A binder for this site on a STAS domain-containing protein from Pirellulaceae faces a mixed chemical problem. The surface offers helical leucines and isoleucines, interspersed with polar side chains, positive charges and exposed backbone. Covering the greasy parts releases water, but any polar group buried along the way needs a new partner.

Target sequence: MNEDAPQLVHHHIADEVLVLTPQVEQMRDTEICYSIRDGMTDYVKQVDHRRVVIDMQNVNFVSSIGILAFLNLRRAVPNTDERIIFCNLSDSLTGMFRICKLISENPNDPTPFGSVDTLESALSTA

Starting minibinder, 75 residues: MTEEERKIARAERLKKKSVRKTKAYVAAGMKSPVLKAEALEAFREFLYAVRDVPGDKQPDFVEALAEGIAVLLGQ

A model of the two together, with the target as the first chain:
Amino acid sequence: MNEDAPQLVHHHIADEVLVLTPQVEQMRDTEICYSIRDGMTDYVKQVDHRRVVIDMQNVNFVSSIGILAFLNLRRAVPNTDERIIFCNLSDSLTGMFRICKLISENPNDPTPFGSVDTLESALSTA
Amino acid sequence: MTEEERKIARAERLKKKSVRKTKAYVAAGMKSPVLKAEALEAFREFLYAVRDVPGDKQPDFVEALAEGIAVLLGQ
Repeated sequence: MNEDAPQLVHHHIADEVLVLTPQVEQMRDTEICYSIRDGMTDYVKQVDHRRVVIDMQNVNFVSSIGILAFLNLRRAVPNTDERIIFCNLSDSLTGMFRICKLISENPNDPTPFGSVDTLESALSTA
Repeated sequence: MTEEERKIARAERLKKKSVRKTKAYVAAGMKSPVLKAEALEAFREFLYAVRDVPGDKQPDFVEALAEGIAVLLGQ
């Protein structure tokens, strides 16, 4: 267990959904990005069989290492019937994540993550 | 060759391709939509190849990933 992970990622359960909320404004440094990745991975593994939402409300910048960290997380989490969903992505991050193919405007595209505007919308999506 | 060695070798090849395409885009003045599209495609292939590299070897690719982001995506 990563003993520092809870300070960089908050988690809670809402309507049977595991909600992960990074506690940084910028995912810039390798150490920060990998700590967030490891913390998220640990929470997902501990709370088996849940839909996962990543709430990006605090985050305004993600480096290449941050993008890699999210891809590592997706690979480490057991593949289920549902994609991991981002919410509250800034417009800048939405554009970046689309260009990198983490998410897509087209829901039929096979991307590792989905995206919706708000946490409320993410929780209502089955 | 082991599966891990194959993943590393693929990431190295795609790193070289991504760097080359990005440099061509820069050399052309960073205004060519065609060269940018080609560099972005190579960069995506590289990024996803690095995802598949063992975690302890992924840092070896970080500098090239950061350069691609800075040039192609504006940081």

Every structure and change in binding described here is predicted, and none is measured. Each candidate mutates the incumbent, the best binder so far, and is compared with it. Residues belong to the binder unless marked as the target's.

## Candidate 1: L47I/Q75S

Q: Leu47, in helix 2, rests against target Ile67, Leu71 and Cys100, while the terminal Gln75 grazes target Phe61 and Met96. Does L47I/Q75S deserve a place on the panel?

A: No, drop it; predicted binding declines sharply. The model finds no reliable bound arrangement, so contacts cannot explain the loss, and neither mutation can be blamed alone.

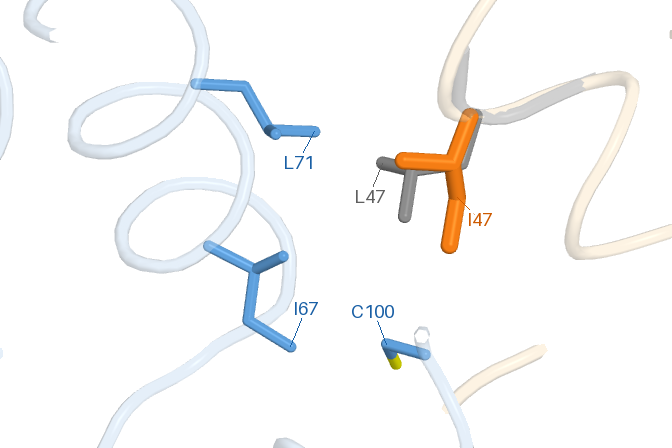
L47I overlaid on the earlier design's pose near target Ile67, Leu71 and Cys100, with the old side chain gray, the new one orange and target residues blue. Dashes in these pictures mark polar contacts in a single prediction; the discussion ignores those that don't recur across predictions.

## Candidate 2: R51S/G55L

Q: Arg51, in helix 2, touches target Leu71 and lies near the similarly charged target Arg75. Gly55, in helix 3, has no lasting contact. Would R51S/G55L bind better or worse?

A: Far better, by prediction, and it becomes the incumbent. Ser51 still touches target Leu71 and hydrogen bonds to target Arg75, while Leu55 reaches target Arg37 and Asn72. Relief of charge repulsion and added packing may both contribute, but their shares cannot be separated.

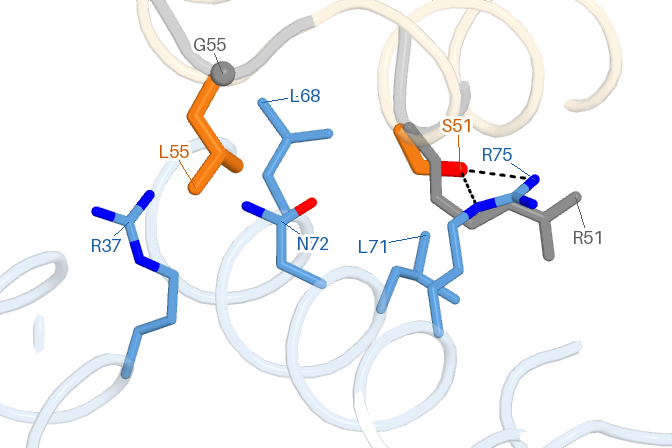
R51S/G55L with target Arg37, Leu68, Leu71, Asn72 and Arg75.

## Candidate 3: L40F

Q: Leu40, in helix 2, leans on target Ile99. Is L40F a gain, a loss or neutral?

A: A large predicted loss. Phe40 meets the same residue, so the contacts leave this unexplained. Perhaps a rigid ring fits less well than leucine's branched chain.

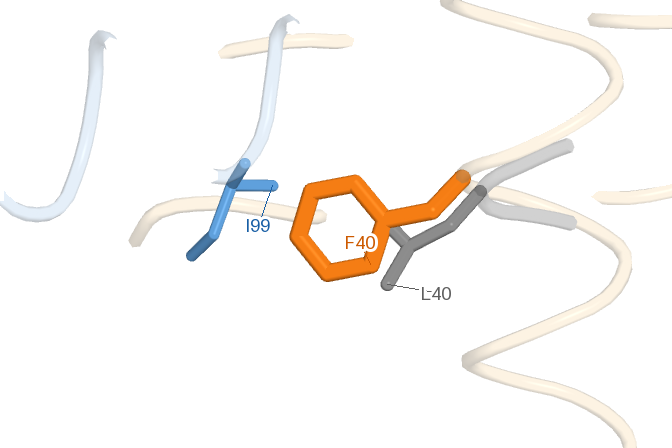
L40F beside target Ile99.

## Candidate 4: A66T

Q: Ala66, in helix 3, only brushes target Ser64. How would you characterise the effect of A66T?

A: Favourable: computed binding improves, and the mutation is carried forward. Thr66 hydrogen bonds to target Ser64, plausibly giving it a polar partner that alanine's methyl group cannot supply.

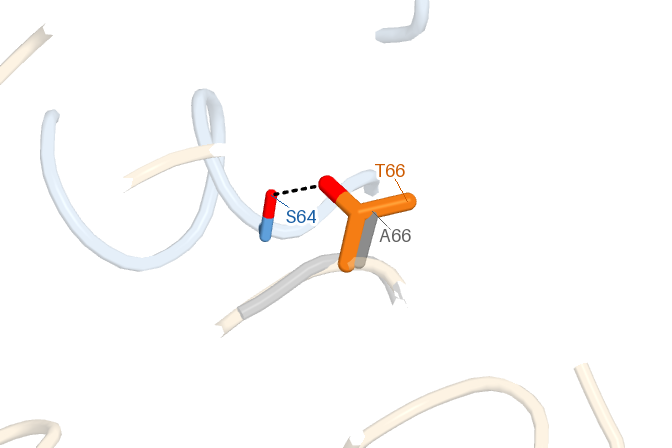
A66T beside target Ser64.

## Candidate 5: L65F/T66S

Q: In helix 3, Leu65 contacts target Leu68, and Thr66 bonds to target Ser64. Might L65F/T66S make a weaker or a stronger binder?

A: A much weaker one, as modelled. Phe65 spreads over target Ser64, Ile67 and Leu68, and Tyr48 loses its hydrogen bond to the backbone of target Cys100. Since Ser66 preserves threonine's bond, crowding by the ring is a reasonable suspicion, though neither mutation is tested alone.

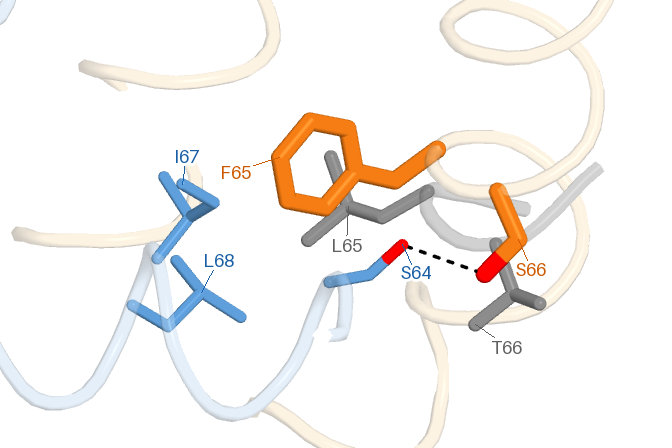
L65F/T66S with target Ser64, Ile67 and Leu68.

## Candidate 6: Q58M

Q: Gln58, in helix 3, hydrogen bonds to target Asn72. Does Q58M hurt or help?

A: It hurts predicted binding badly. Met58 touches target Asn72 without that bond, and Ser51 loses a hydrogen bond to target Arg75. Glutamine's amide probably supports a polar network that methionine, despite its similar length, cannot.

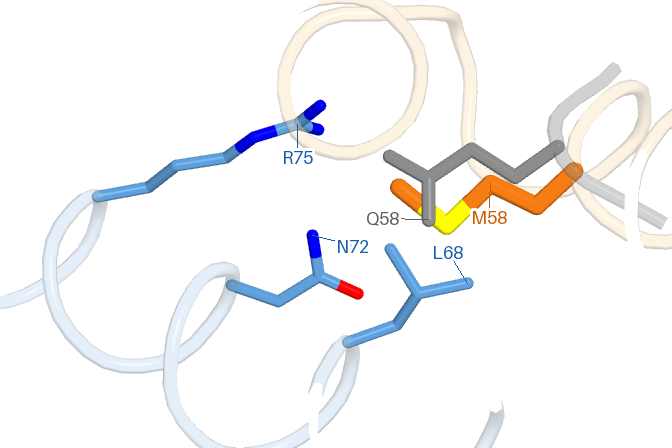
Q58M with target Leu68, Asn72 and Arg75.

## Candidate 7: L47F/S51I

Q: Leu47 contacts target Ile67, Leu71 and Cys100; Ser51 touches target Leu71 and bonds to target Arg75. Would dropping L47F/S51I mean missing a better binder?

A: No, it is expected to bind about the same, so the incumbent stays. Phe47 adds target Leu68 and Leu102, while Ile51 lies against target Leu68, Leu71, Asn72 and Arg75 without serine's hydrogen bonds. Broader packing may simply offset the lost polar contacts.

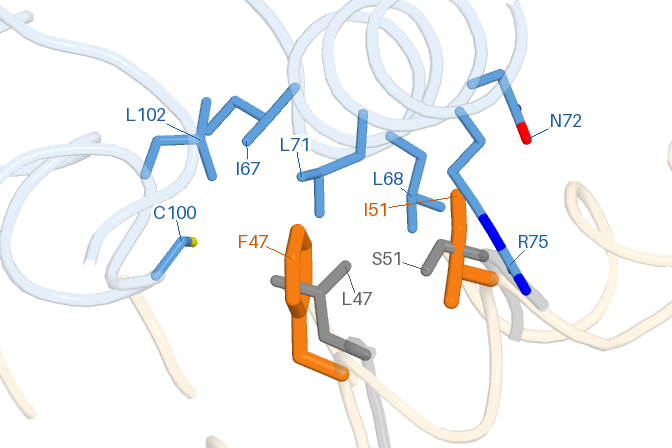
L47F/S51I with target Ile67, Leu68, Leu71, Asn72, Arg75, Cys100 and Leu102.

## Candidate 8: V62S

Q: The binder's Val62, in helix 3, sits against target Ile65. Would V62S bind better or worse than the incumbent?

A: Far worse, in the prediction. Ser62 still meets target Ile65, but Tyr48 loses its bond to the backbone of target Cys100. A small hydroxyl side chain is probably poor cover for a greasy isoleucine.

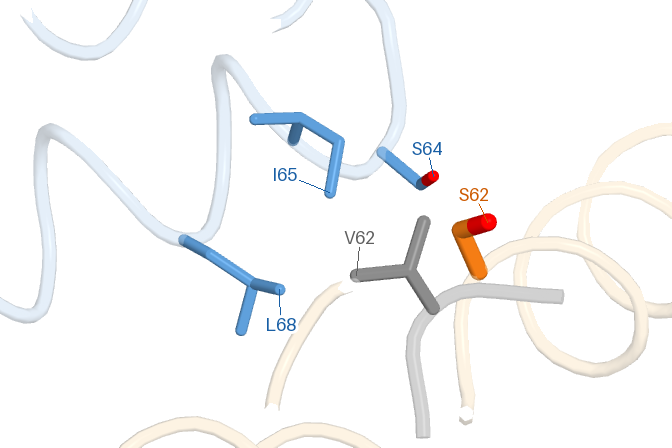
V62S with target Ser64, Ile65 and Leu68.

## Candidate 9: T66R/Q75E

Q: Thr66 bonds to target Ser64, and Gln75 skims target Phe61 and Met96. Would you label T66R/Q75E gain, loss or neutral?

A: Loss, by a wide computed margin. Arg66 bonds to target Thr30 instead, Glu75 rests on target Phe61, and Leu65 leaves target Leu68. Either arginine's bulk or a charge beside nonpolar residues could be responsible.

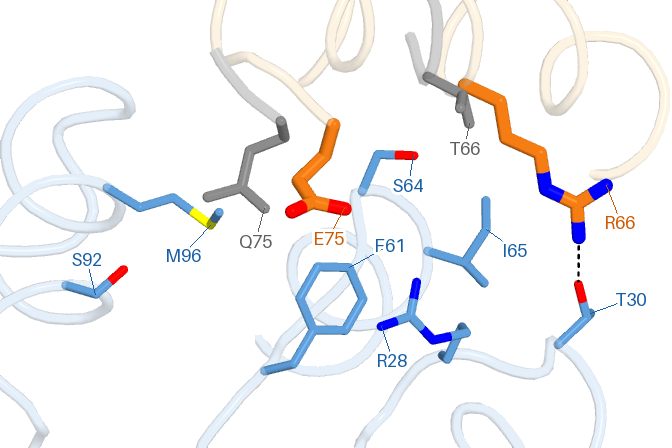
T66R/Q75E with target residues including Thr30, Phe61, Ser64 and Met96.

## Candidate 10: I69G

Q: Ile69, in helix 3, presses on target Ser64. What is the effect of I69G?

A: Favourable: predicted binding improves, giving a new incumbent. Gly69 hardly reaches target Ser64, but Leu65 gains a backbone hydrogen bond with that serine and trades target Leu68 for target Ile65. Gln58 picks up target Leu68, while Thr66 loses its bond to target Ser64 and Leu47 leaves target Cys100. Removing bulk may let the helix settle more comfortably, outweighing glycine's usual cost to helix stability.

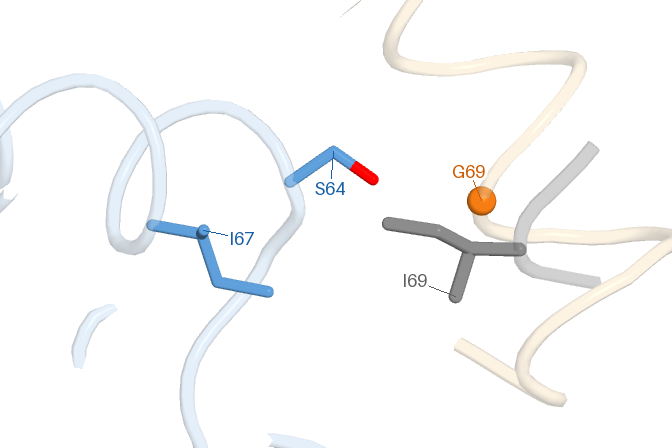
I69G with target Ser64 and Ile67.

## Candidate 11: S51L/Q58V

Q: Ser51 touches target Leu71 and has a backbone hydrogen bond with target Arg75. Gln58 touches target Leu68 and bonds to target Asn72. Could you tell me whether S51L/Q58V is a stronger or a weaker binder?

A: Weaker, as modelled. Leu51 contacts target Leu68, Leu71 and Arg75, but Val58 has no steady partner, and Leu55 loses target Arg37 and Asn72. Losing the amide at 58 is a likely contributor, as with Q58M, although Leu51 may share the blame.

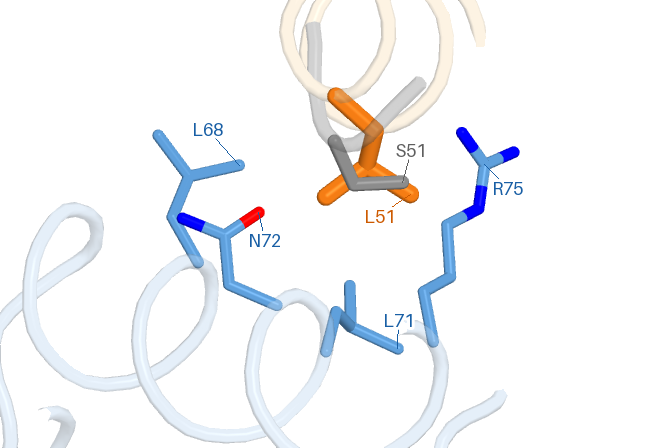
S51L with target Leu68, Leu71, Asn72 and Arg75.

## Candidate 12: K7D/G69A

Q: Lys7, in helix 1, has no persistent target contact, and Gly69 just grazes target Ser64. Does K7D/G69A help or hurt?

A: Neither, by prediction, and it is not kept. Asp7 also lacks a partner, and Ala69 only grazes the same serine. Elsewhere, target Arg75 loses its salt bridge with Asp52 and gains a backbone hydrogen bond with Val53. Position 69 appears to have room for a methyl group.

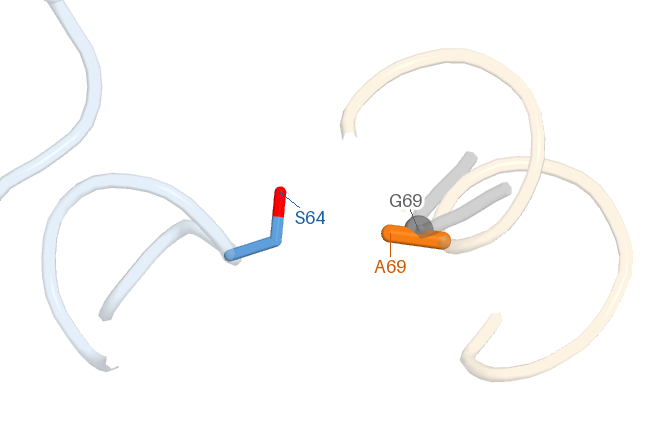
G69A beside target Ser64.

## Candidate 13: R44N

Q: Arg44, in helix 2, hydrogen bonds to the backbone of target Ile99 and lies along target Cys100 and Lys101. Would leaving R44N off the panel forfeit a better binder?

A: No, predicted binding is about the same, so Arg44 stays. Asn44 keeps the bond and the contact with target Cys100, suggesting that arginine's length and charge are dispensable.

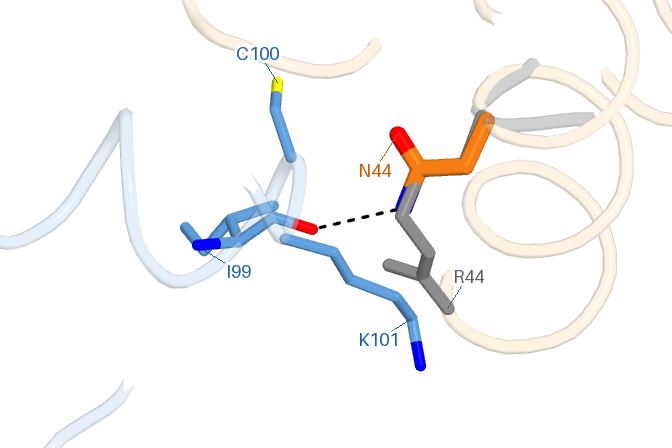
R44N with target Ile99, Cys100 and Lys101.

## Candidate 14: R44E

Q: With Arg44 still engaging target Ile99, Cys100 and Lys101, would R44E bind better or worse?

A: Neither; computed binding is about level, and the incumbent stands. Glu44 touches only target Lys101. Either the lost hydrogen bond matters little, or a negative charge near that lysine compensates.

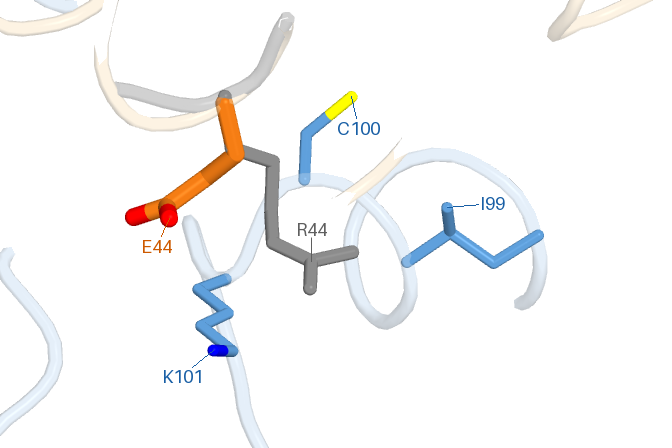
R44E with target Ile99, Cys100 and Lys101.

## Candidate 15: Y48E

Q: Tyr48, in helix 2, covers target Leu71 and bonds to the backbone of target Cys100 and Lys101. Is Y48E a gain, a loss or neutral?

A: Neutral in the prediction, so Tyr48 remains. Glu48 gives up those contacts and forms a salt bridge with target Arg75, apparently an even exchange.

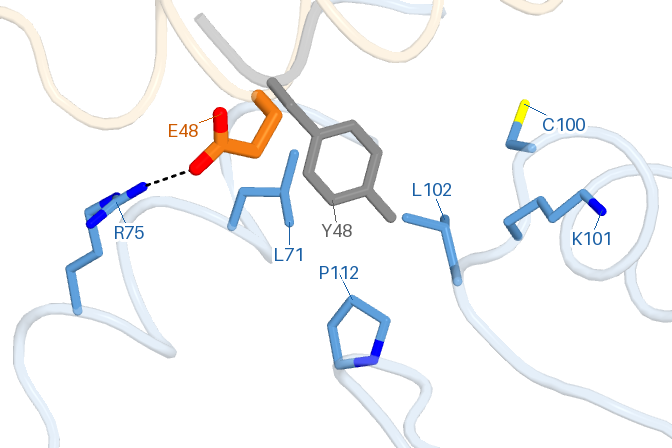
Y48E with target residues including Leu71, Arg75, Cys100 and Lys101.

## Candidate 16: L65V/L73G

Q: In helix 3, Leu65 touches target Ile65 and has a backbone hydrogen bond with target Ser64, while Leu73 meets target Cys100. How would you characterise L65V/L73G?

A: Unfavourable: modelled binding suffers. Val65 keeps both neighbours without the bond, and Gly73 makes no lasting contact. Shortening the leucines probably sacrifices useful nonpolar cover, though their separate costs are unknown.

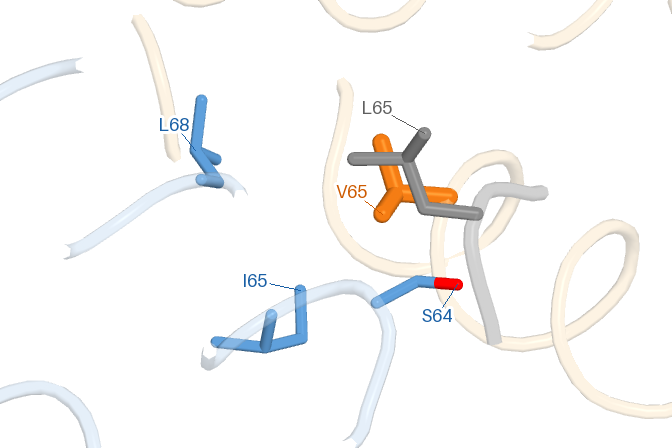
L65V with target Ser64, Ile65 and Leu68.

## Candidate 17: Q75N

Q: Gln75 now lies against target Phe61, Ser63 and Met96, and hydrogen bonds to target Val62 and Ser64. Might Q75N weaken or strengthen binding?

A: It is predicted to be equivalent, and is not adopted. Asn75 retains most of these contacts, though it and Leu65 each lose a backbone hydrogen bond with target Ser64. The shorter amide seems to do much the same job.

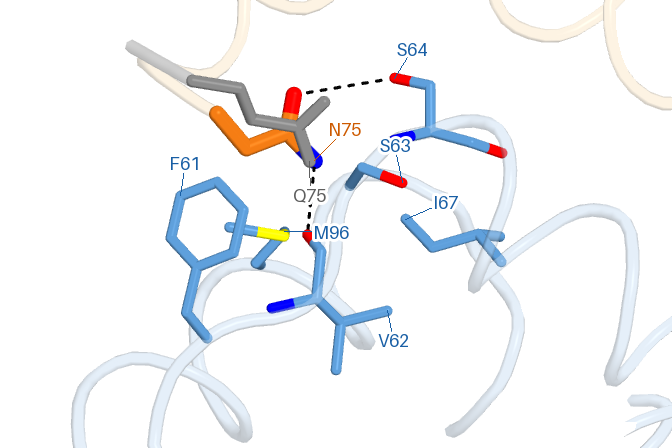
Q75N with target residues including Phe61, Val62, Ser63, Ser64 and Met96.

## What this target wants

The best design carries R51S/G55L/A66T/I69G and is predicted to bind far better than the start.

Its sequence: MTEEERKIARAERLKKKSVRKTKAYVAAGMKSPVLKAEALEAFREFLYAVSDVPLDKQPDFVEALTEGGAVLLGQ

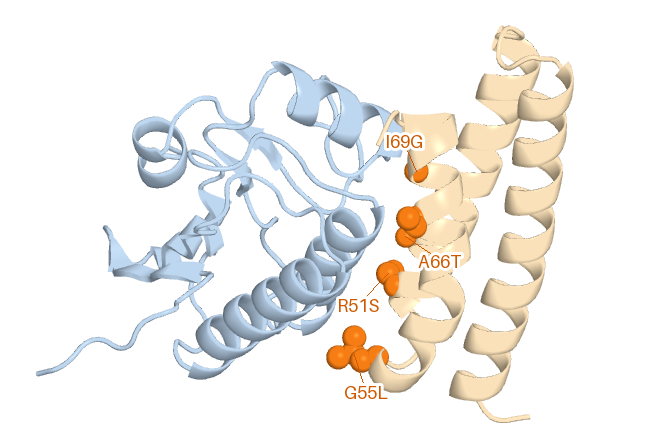
The final complex, with the target pale blue, the binder pale orange and side chains that differ from the start as orange spheres.

The predictions favour aliphatic side chains on helices 2 and 3 over the target's greasy surface: Leu40 on target Ile99, Leu47 and Val50 around target Leu68, Val62 and Leu65 on target Ile65, and Leu73 on target Cys100. Near target Asn72 and Arg75, they favour an amide at 58 and the pairing of Ser51 with Leu55, while Asp52 supplies a salt bridge. Opposite target Ser64, they favour threonine at 66 and a very small residue at 69.

Other contacts allow more choice: position 44 accepts arginine, asparagine or glutamate, 48 accepts tyrosine or glutamate, and 75 accepts either amide.

The predictions argue most directly against phenylalanine at 40, methionine at 58 and serine at 62. Paired mutations also suggest avoiding a positive charge at 51 or 66, a ring at 65, and trimming Leu65 and Leu73 together.